The target is succinate dehydrogenase assembly factor 2 from Rhodospirillales, and the starting design is a 65-residue helical minibinder.

Target sequence: MTGDQISADEAGLRRRLLFQSKHRGVKELDLILGRFAEAHLSQFHMAALQQFAVLLGEPDPDIYDWLVGRVPLPARLQNPVTGLLLDFTNREKTAL

Starting design: RDILVEMAHQAVEEGEGLPEDERKSFYKKQLLFLEDQARREYKDEKDKDDAIFLIRLLLKDAIEQ

This is the structural model for those sequences.
Amino acid sequence: MTGDQISADEAGLRRRLLFQSKHRGVKELDLILGRFAEAHLSQFHMAALQQFAVLLGEPDPDIYDWLVGRVPLPARLQNPVTGLLLDFTNREKTAL
Amino acid sequence: RDILVEMAHQAVEEGEGLPEDERKSFYKKQLLFLEDQARREYKDEKDKDDAIFLIRLLLKDAIEQ
């Protein structure tokens, strides 16, 4: 795969993940995930985008419980991207 | 699920039915009210902090729209 095709694939995936982050249909998730995506997705390359995509594929009630902190994030989802997301959410908790 | 967070959702919807020039004032009053209720009603600090976070998330966004 050429460098131009890799960049096009990343751009397409980034646009899709940004849209998915903002359109969950659960207002709290739309706000948290949407703000996170706006702040971080431009800086992600393919590996990070794929890690974020895996998280976004989980059921909304599970994502909600993980981000609020009611249920610990399962080990299979612990990676640099979900670390950034939890840090981002904690900063939101203190800033609001 | 949380009753105060549900009330924040309802406040956002109710404010959408108000004239535009009344919305921010309504949302600000709801925010102060629900924060105060959370501080009074929750004994567990984590439950209180989580409720206040979610109330603020919803209503501050509504104020800024």

The binder lies against the target mainly through helix 3. Its F53, L54, L57 and L58 cover a surface that includes target L31, I32, V68 and L96 and the carbon stems of K27 and E28. Polar residues flank this patch, and H9 reaches from helix 1 to target E28. All structures and outcomes here come from prediction rather than measurement, so real binding may differ.

## Variant 1: L57E+D61Q

Both edits are in the binder's helix 3. L57 rests against target E28, L31, I32 and L96, while D61 touches L31 and forms a salt bridge with R35. The pair is computed to be strongly unfavorable and is dropped. No reliable complex emerges. A charge in the greasy patch is a likely cause, though removing the salt bridge may contribute.

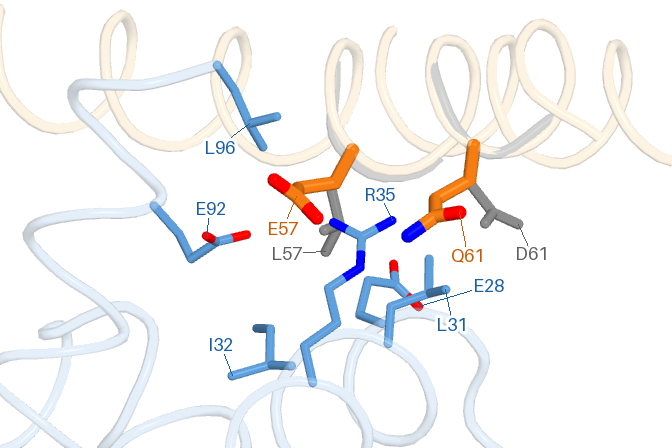
L57E+D61Q overlaid on the earlier pose near target L31, I32, R35 and L96, with old side chains gray, new ones orange and target residues blue. The close-ups each come from a single predicted structure, whose polar contacts are dashed; the text goes by what most predictions agree on, which may be fewer bonds.

## Variant 2: D2Y+H9N

D2, in the binder's opening loop, only grazes target R70, and H9 touches and hydrogen-bonds to target E28. This variant is computed to be favorable and becomes the best design so far. Y2 hydrogen-bonds to R70, and N9 keeps the bond to E28. Binder V12 and L54 also pick up target K27 and Y64, respectively. Tyrosine's reach may help, but the edits cannot be credited separately.

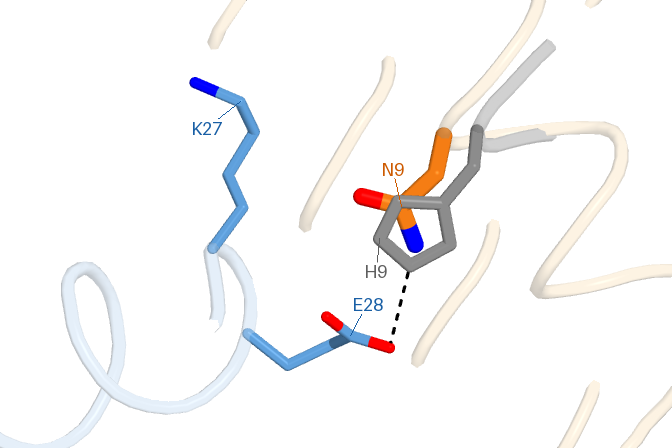
H9N beside target K27 and E28.

## Variant 3: D50N

D50, in helix 3, lies against target V68. Its replacement is computed to be favorable and is carried forward. N50 keeps that contact and hydrogen-bonds to both the V68 backbone and target K93, while binder K46 and L54 let go of V68. An amide can donate as well as accept hydrogen bonds, which probably suits this spot better than a carboxylate.

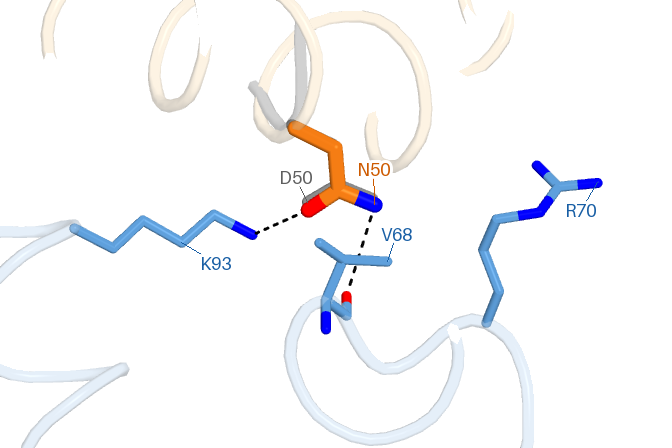
D50N with target V68, R70 and K93.

## Variant 4: Y2E+L57Q

Y2 now leans on target R70, and L57 sits among target E28, L31, I32 and L96. Computed to be highly unfavorable, these edits are discarded. The binder has no dependable placement. As in variant 1, a polar side chain at 57 is suspect, although losing the tyrosine could also matter.

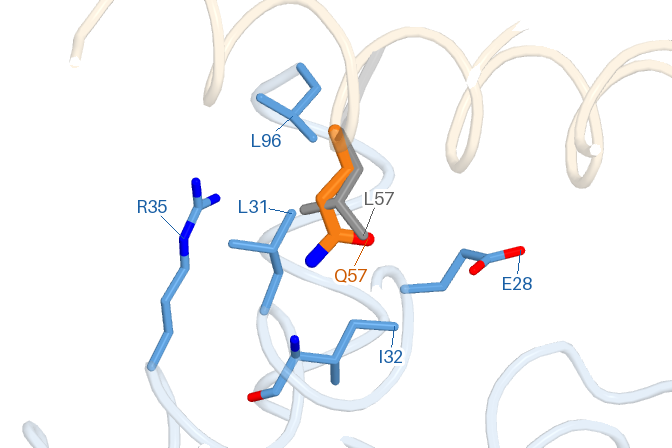
L57Q overlaid on the earlier pose, among target E28, L31, I32, R35 and L96.

## Variant 5: E13D+D49S

E13 in helix 1 makes no lasting contact with the target, and D49 in helix 3 just brushes target K93. The combination is computed to be favorable, making it the best design so far. D13 forms a salt bridge with target K27, which N9 now also touches, and S49 hydrogen-bonds to K93. The shorter side chains seem better placed to meet these lysines, and either could account for the gain.

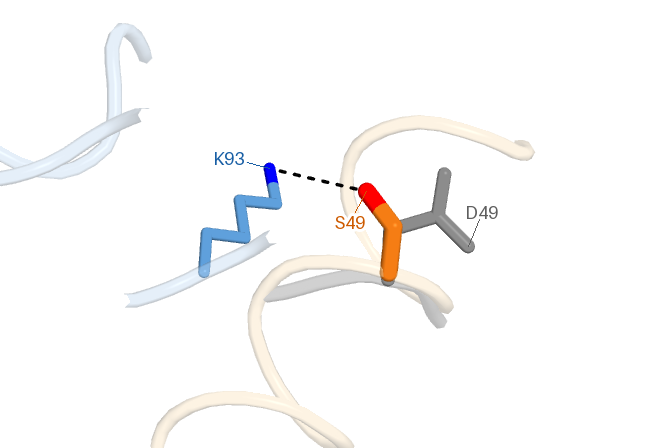
D49S next to target K93.

## Variant 6: N9S

N9 touches target K27 and hydrogen-bonds to E28. Serine is computed to be roughly neutral here and is not adopted. S9 loses the hydrogen bond and scarcely reaches K27, suggesting that these contacts are dispensable when the replacement is small.

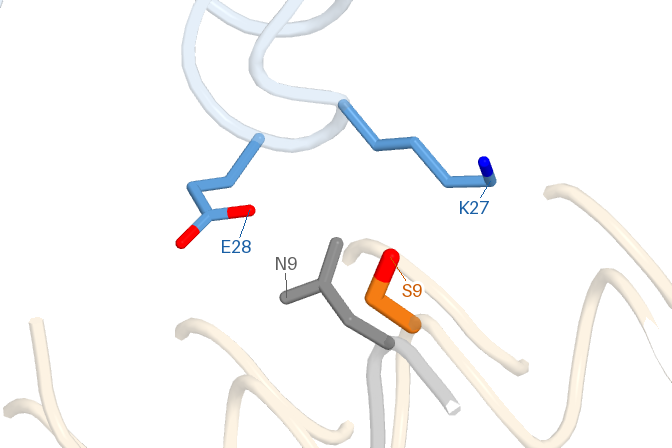
N9S near target K27 and E28.

## Variant 7: N9E+S49H

N9 meets target K27 and E28, and S49 hydrogen-bonds to target K93. Together the edits are computed to be very unfavorable, so neither stays. E9 and H49 still touch their respective lysines, but the hydrogen bonds disappear and binder V5 loses E28. Repulsion between E9 and target E28 is one plausible cause, and the bulk of histidine is another.

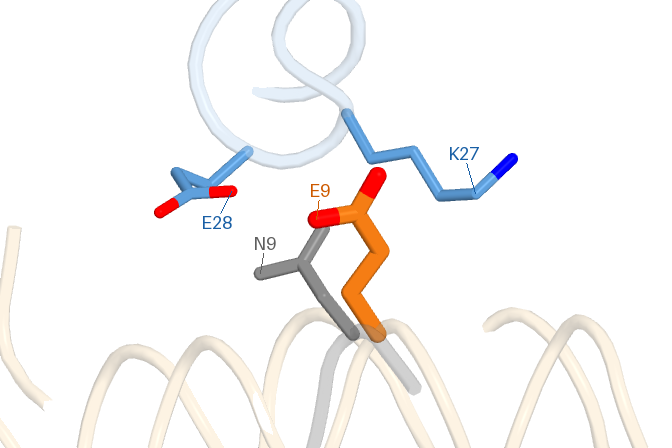
N9E alongside target K27 and E28.

## Variant 8: Y2H+L54I

Y2 rests on target R70, and L54, in helix 3, contacts target E28 and Y64. The result is computed to be unfavorable and is set aside. H2 no longer holds R70. I54 keeps leucine's partners, but binder R1 and V5 lose Y64 and E28, respectively. Either the smaller ring or isoleucine's different branching may unsettle the binder's N-terminal end.

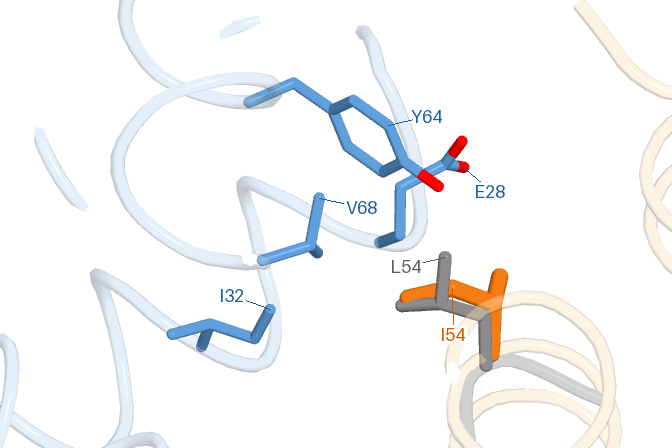
L54I amid target E28, I32, Y64 and V68.

## Variant 9: F53Y+L57P

F53, in helix 3, nestles among target I32, T89, E92, K93 and L96, and L57 shares I32 and L96 with it. This pairing is computed to be severely unfavorable and is rejected. The prediction cannot settle on a bound arrangement. Proline likely disrupts the main contact helix as well as removing leucine's bulk, and the added hydroxyl at 53 may compound that.

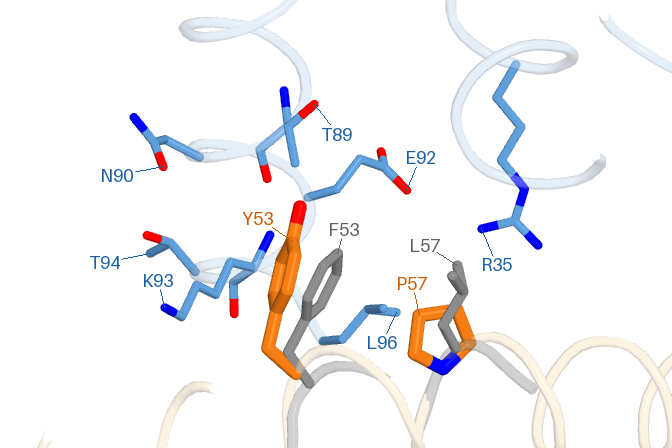
F53Y+L57P overlaid on the earlier pose, with target residues including T89, E92, K93 and L96.

## Variant 10: N50E

N50 touches target V68 and hydrogen-bonds to its backbone and to K93. Glutamate is computed to be strongly unfavorable, and asparagine stays. E50 trades those contacts for a salt bridge with target R70, while binder S49 loses its bond to K93 and helix 1 sheds contacts. The new ion pair apparently cannot make up for the short amide's fit.

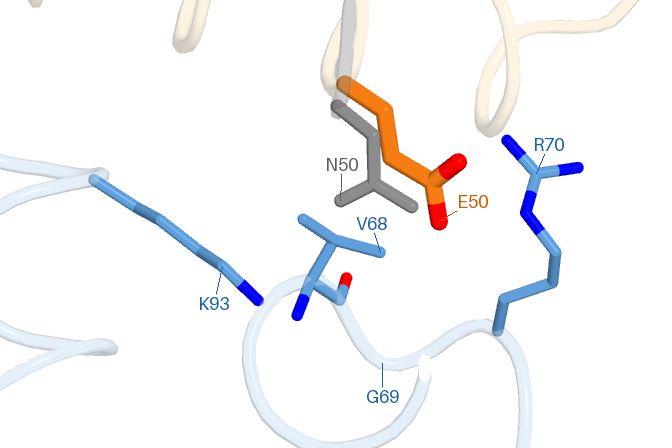
N50E near target V68, G69, R70 and K93.

## Variant 11: L54A

L54 lies against target E28 and Y64. Trimming it is computed to be very unfavorable, so leucine is retained. A54 hardly reaches either partner, and binder R1, V5 and N9 also lose contacts. Leucine's bulk probably both fills the interface and helps seat helix 1.

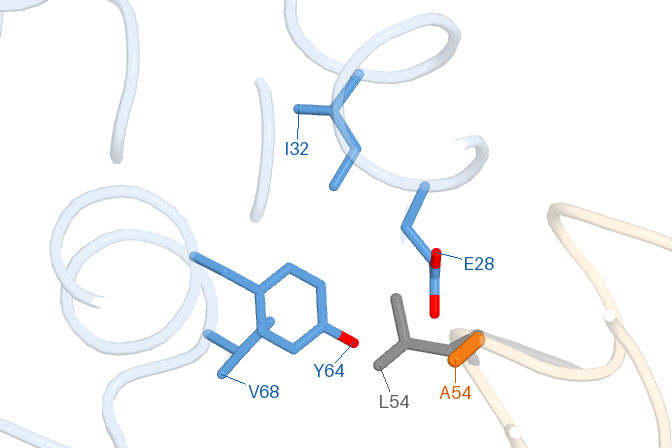
L54A with target E28, I32, Y64 and V68.

## Variant 12: K60L

K60, in helix 3, has only a glancing contact with target L96. The edit is computed to make little difference and is not kept. L60 is just as marginal, and binder L57 loses touch with target E28. This position seems too peripheral for a greasy side chain to help.

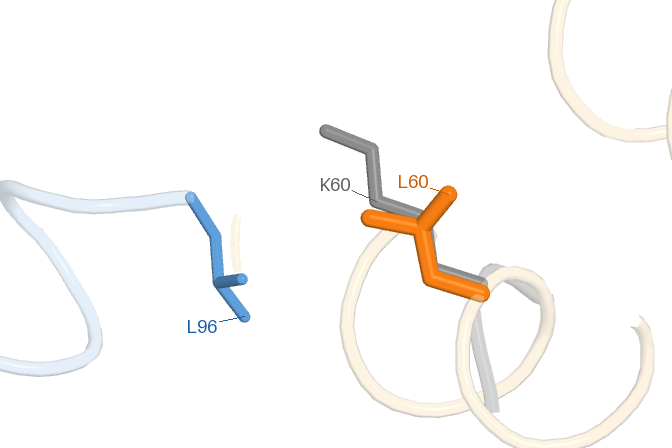
K60L near target L96.

## Variant 13: N9Q+N50H

N9 hydrogen-bonds to target E28, and N50 links the target's V68 backbone with K93. Enlarging both is computed to be highly unfavorable, and the variant is dropped. Q9 touches only target K27. H50 keeps the backbone bond and spreads onto target G69 and R70, but loses K93. Binder V12 and D13 also part from K27, so extra bulk at either site may displace helix 1.

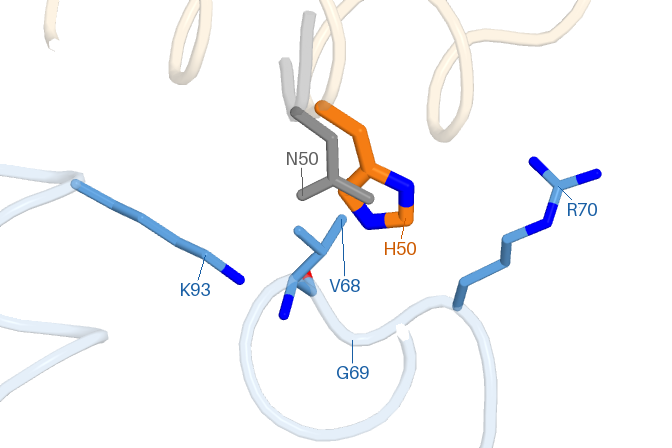
N50H against target V68, G69, R70 and K93.

## Variant 14: D13N+F53Y

D13 pairs with target K27, and F53 occupies the site lined by target I32, T89, E92, K93 and L96. These edits are computed to be unfavorable and go no further. Uncharged N13 gives up K27, as do binder N9 and V12, while Y53 keeps its neighbors except T89. The missing salt bridge is a plausible cause, but the hydroxyl could share the blame.

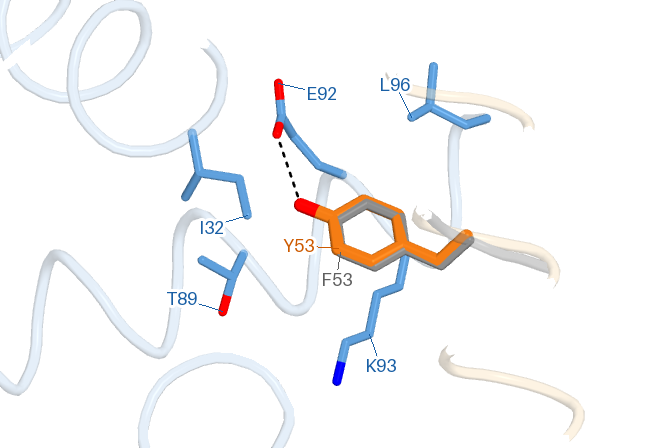
F53Y among target I32, T89, E92, K93 and L96.

## Variant 15: K46E

In the best design so far, K46 of helix 3 hydrogen-bonds to the backbone of target G69. Reversing its charge is computed to be about neutral, and lysine remains. E46 only skims target V68, G69 and R70, while binder L54 regains V68. The backbone bond appears to contribute little.

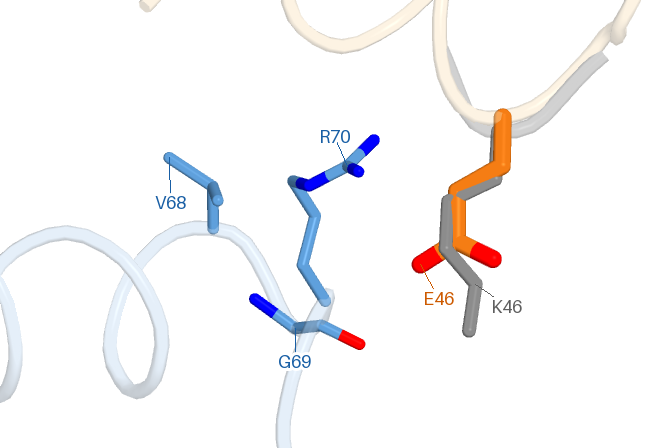
K46E beside target V68, G69 and R70.

## Variant 16: R40K+K46N

R40, in helix 2, makes no persistent target contact, and K46 bonds to the backbone of target G69. The computed outcome is essentially unchanged, and neither edit is taken up. Neither new residue engages the target, and binder R1 loses a salt bridge with target E28. Position 46 again looks tolerant.

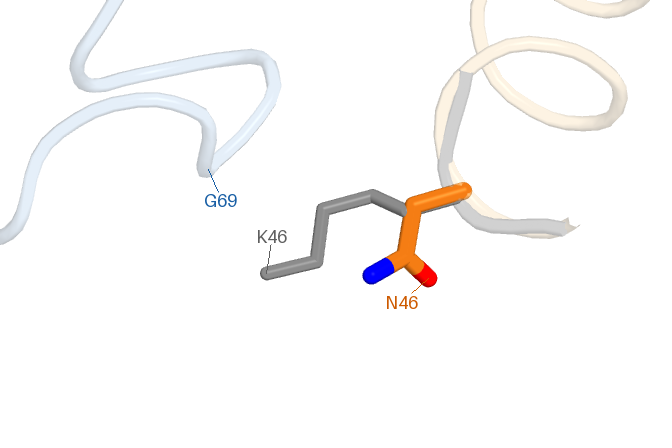
K46N near target G69.

## Variant 17: Y2D+D61Y

Y2 contacts target R70, while D61 touches target L31 and pairs with R35. The variant is computed to be unfavorable and is left behind. D2 fails to hold R70 despite their opposite charges, and binder R1 loses target Y64. Y61 still meets L31 but cannot form the salt bridge. Losses at either end of the binder could explain the result.

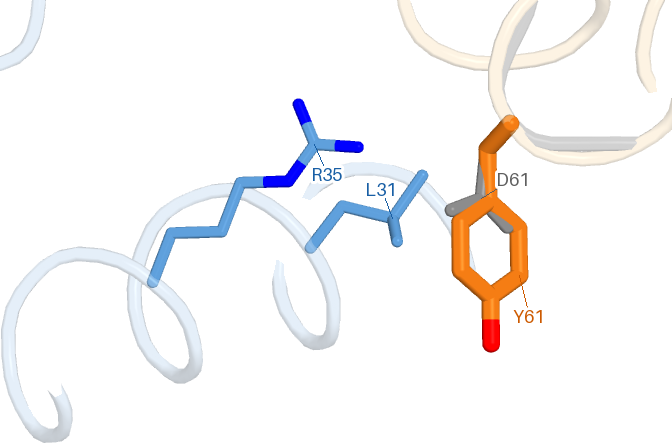
D61Y next to target L31 and R35.

## Variant 18: N9Y+D13M

Both N9 and D13 engage target K27, and N9 also bonds to E28. Their joint replacement is computed to be unfavorable and is not retained. Y9 touches K27 without bonding to E28, M13 finds no stable partner, and binder R1, V5 and V12 lose contacts. This charged part of the target seems to prefer short polar residues to larger, greasier ones.

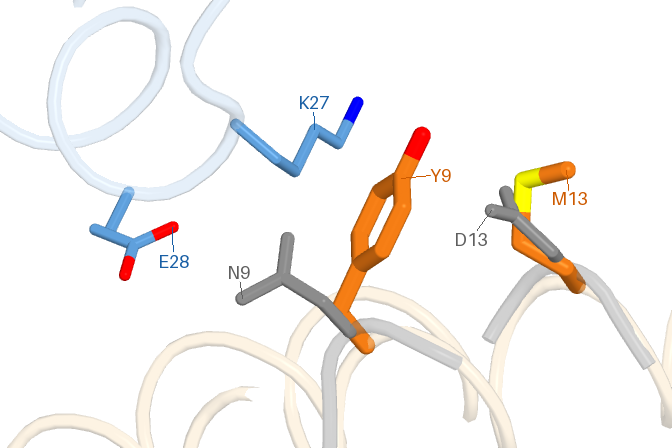
N9Y+D13M facing target K27 and E28.

## Variant 19: R56N+L58S

In helix 3, R56 lies along target L96 and hydrogen-bonds to its backbone, while L58 covers target K27 and E28. Shortening both is computed to be strongly unfavorable, and the edits are discarded. No trustworthy binding mode is found. Support is probably lost on both flanks of L57, though the two effects cannot be separated.

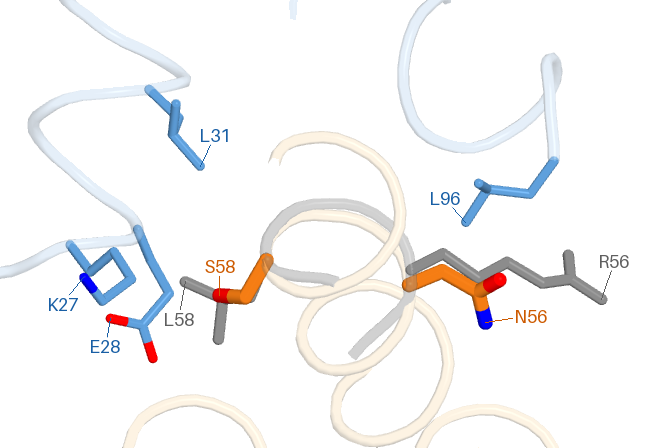
R56N+L58S with target K27, E28, L31 and L96.

## The final design

The best design overall is variant 5, which carries D2Y+H9N+E13D+D49S+D50N. It is computed to be much more favorable than the start, and its interface is predicted with confidence.

Final sequence: RYILVEMANQAVDEGEGLPEDERKSFYKKQLLFLEDQARREYKDEKDKSNAIFLIRLLLKDAIEQ

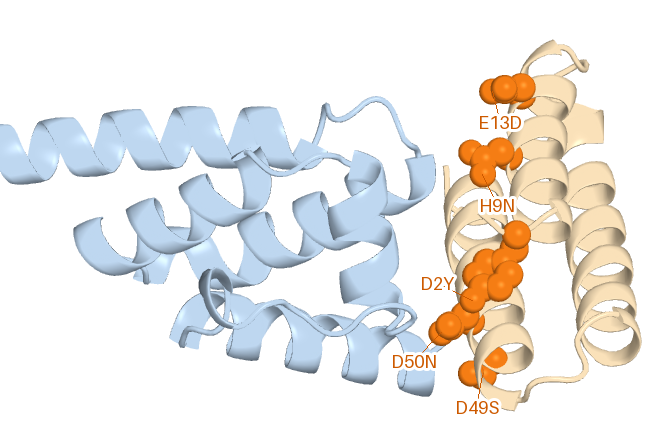
The whole final complex, with the target pale blue, the binder pale orange and side chains that differ from the start as orange spheres.

## What the target wants

The predictions favor an unbroken helix 3 with large nonpolar side chains at binder positions 53, 54, 57 and 58. The direct evidence is for L54, where alanine is costly. Every variant with a polar residue or proline at 57 loses its predicted pose, although each carries a second edit.

Beside this core, the clearest predicted preference is asparagine at 50, linking the target's V68 backbone and K93. Both acids do worse there. Paired edits also support a small residue at 9, tyrosine at 2 for target R70, aspartate at 13 for K27, serine at 49 for K93, arginine at 56 for L96 and aspartate at 61 for R35. Positions 40, 46 and 60 tolerate the replacements tried.

The predictions argue against hollowing out the nonpolar core or making it polar, enlarging the residues at 9 and 50, and giving up a well-fitted hydrogen-bond network for a new salt bridge.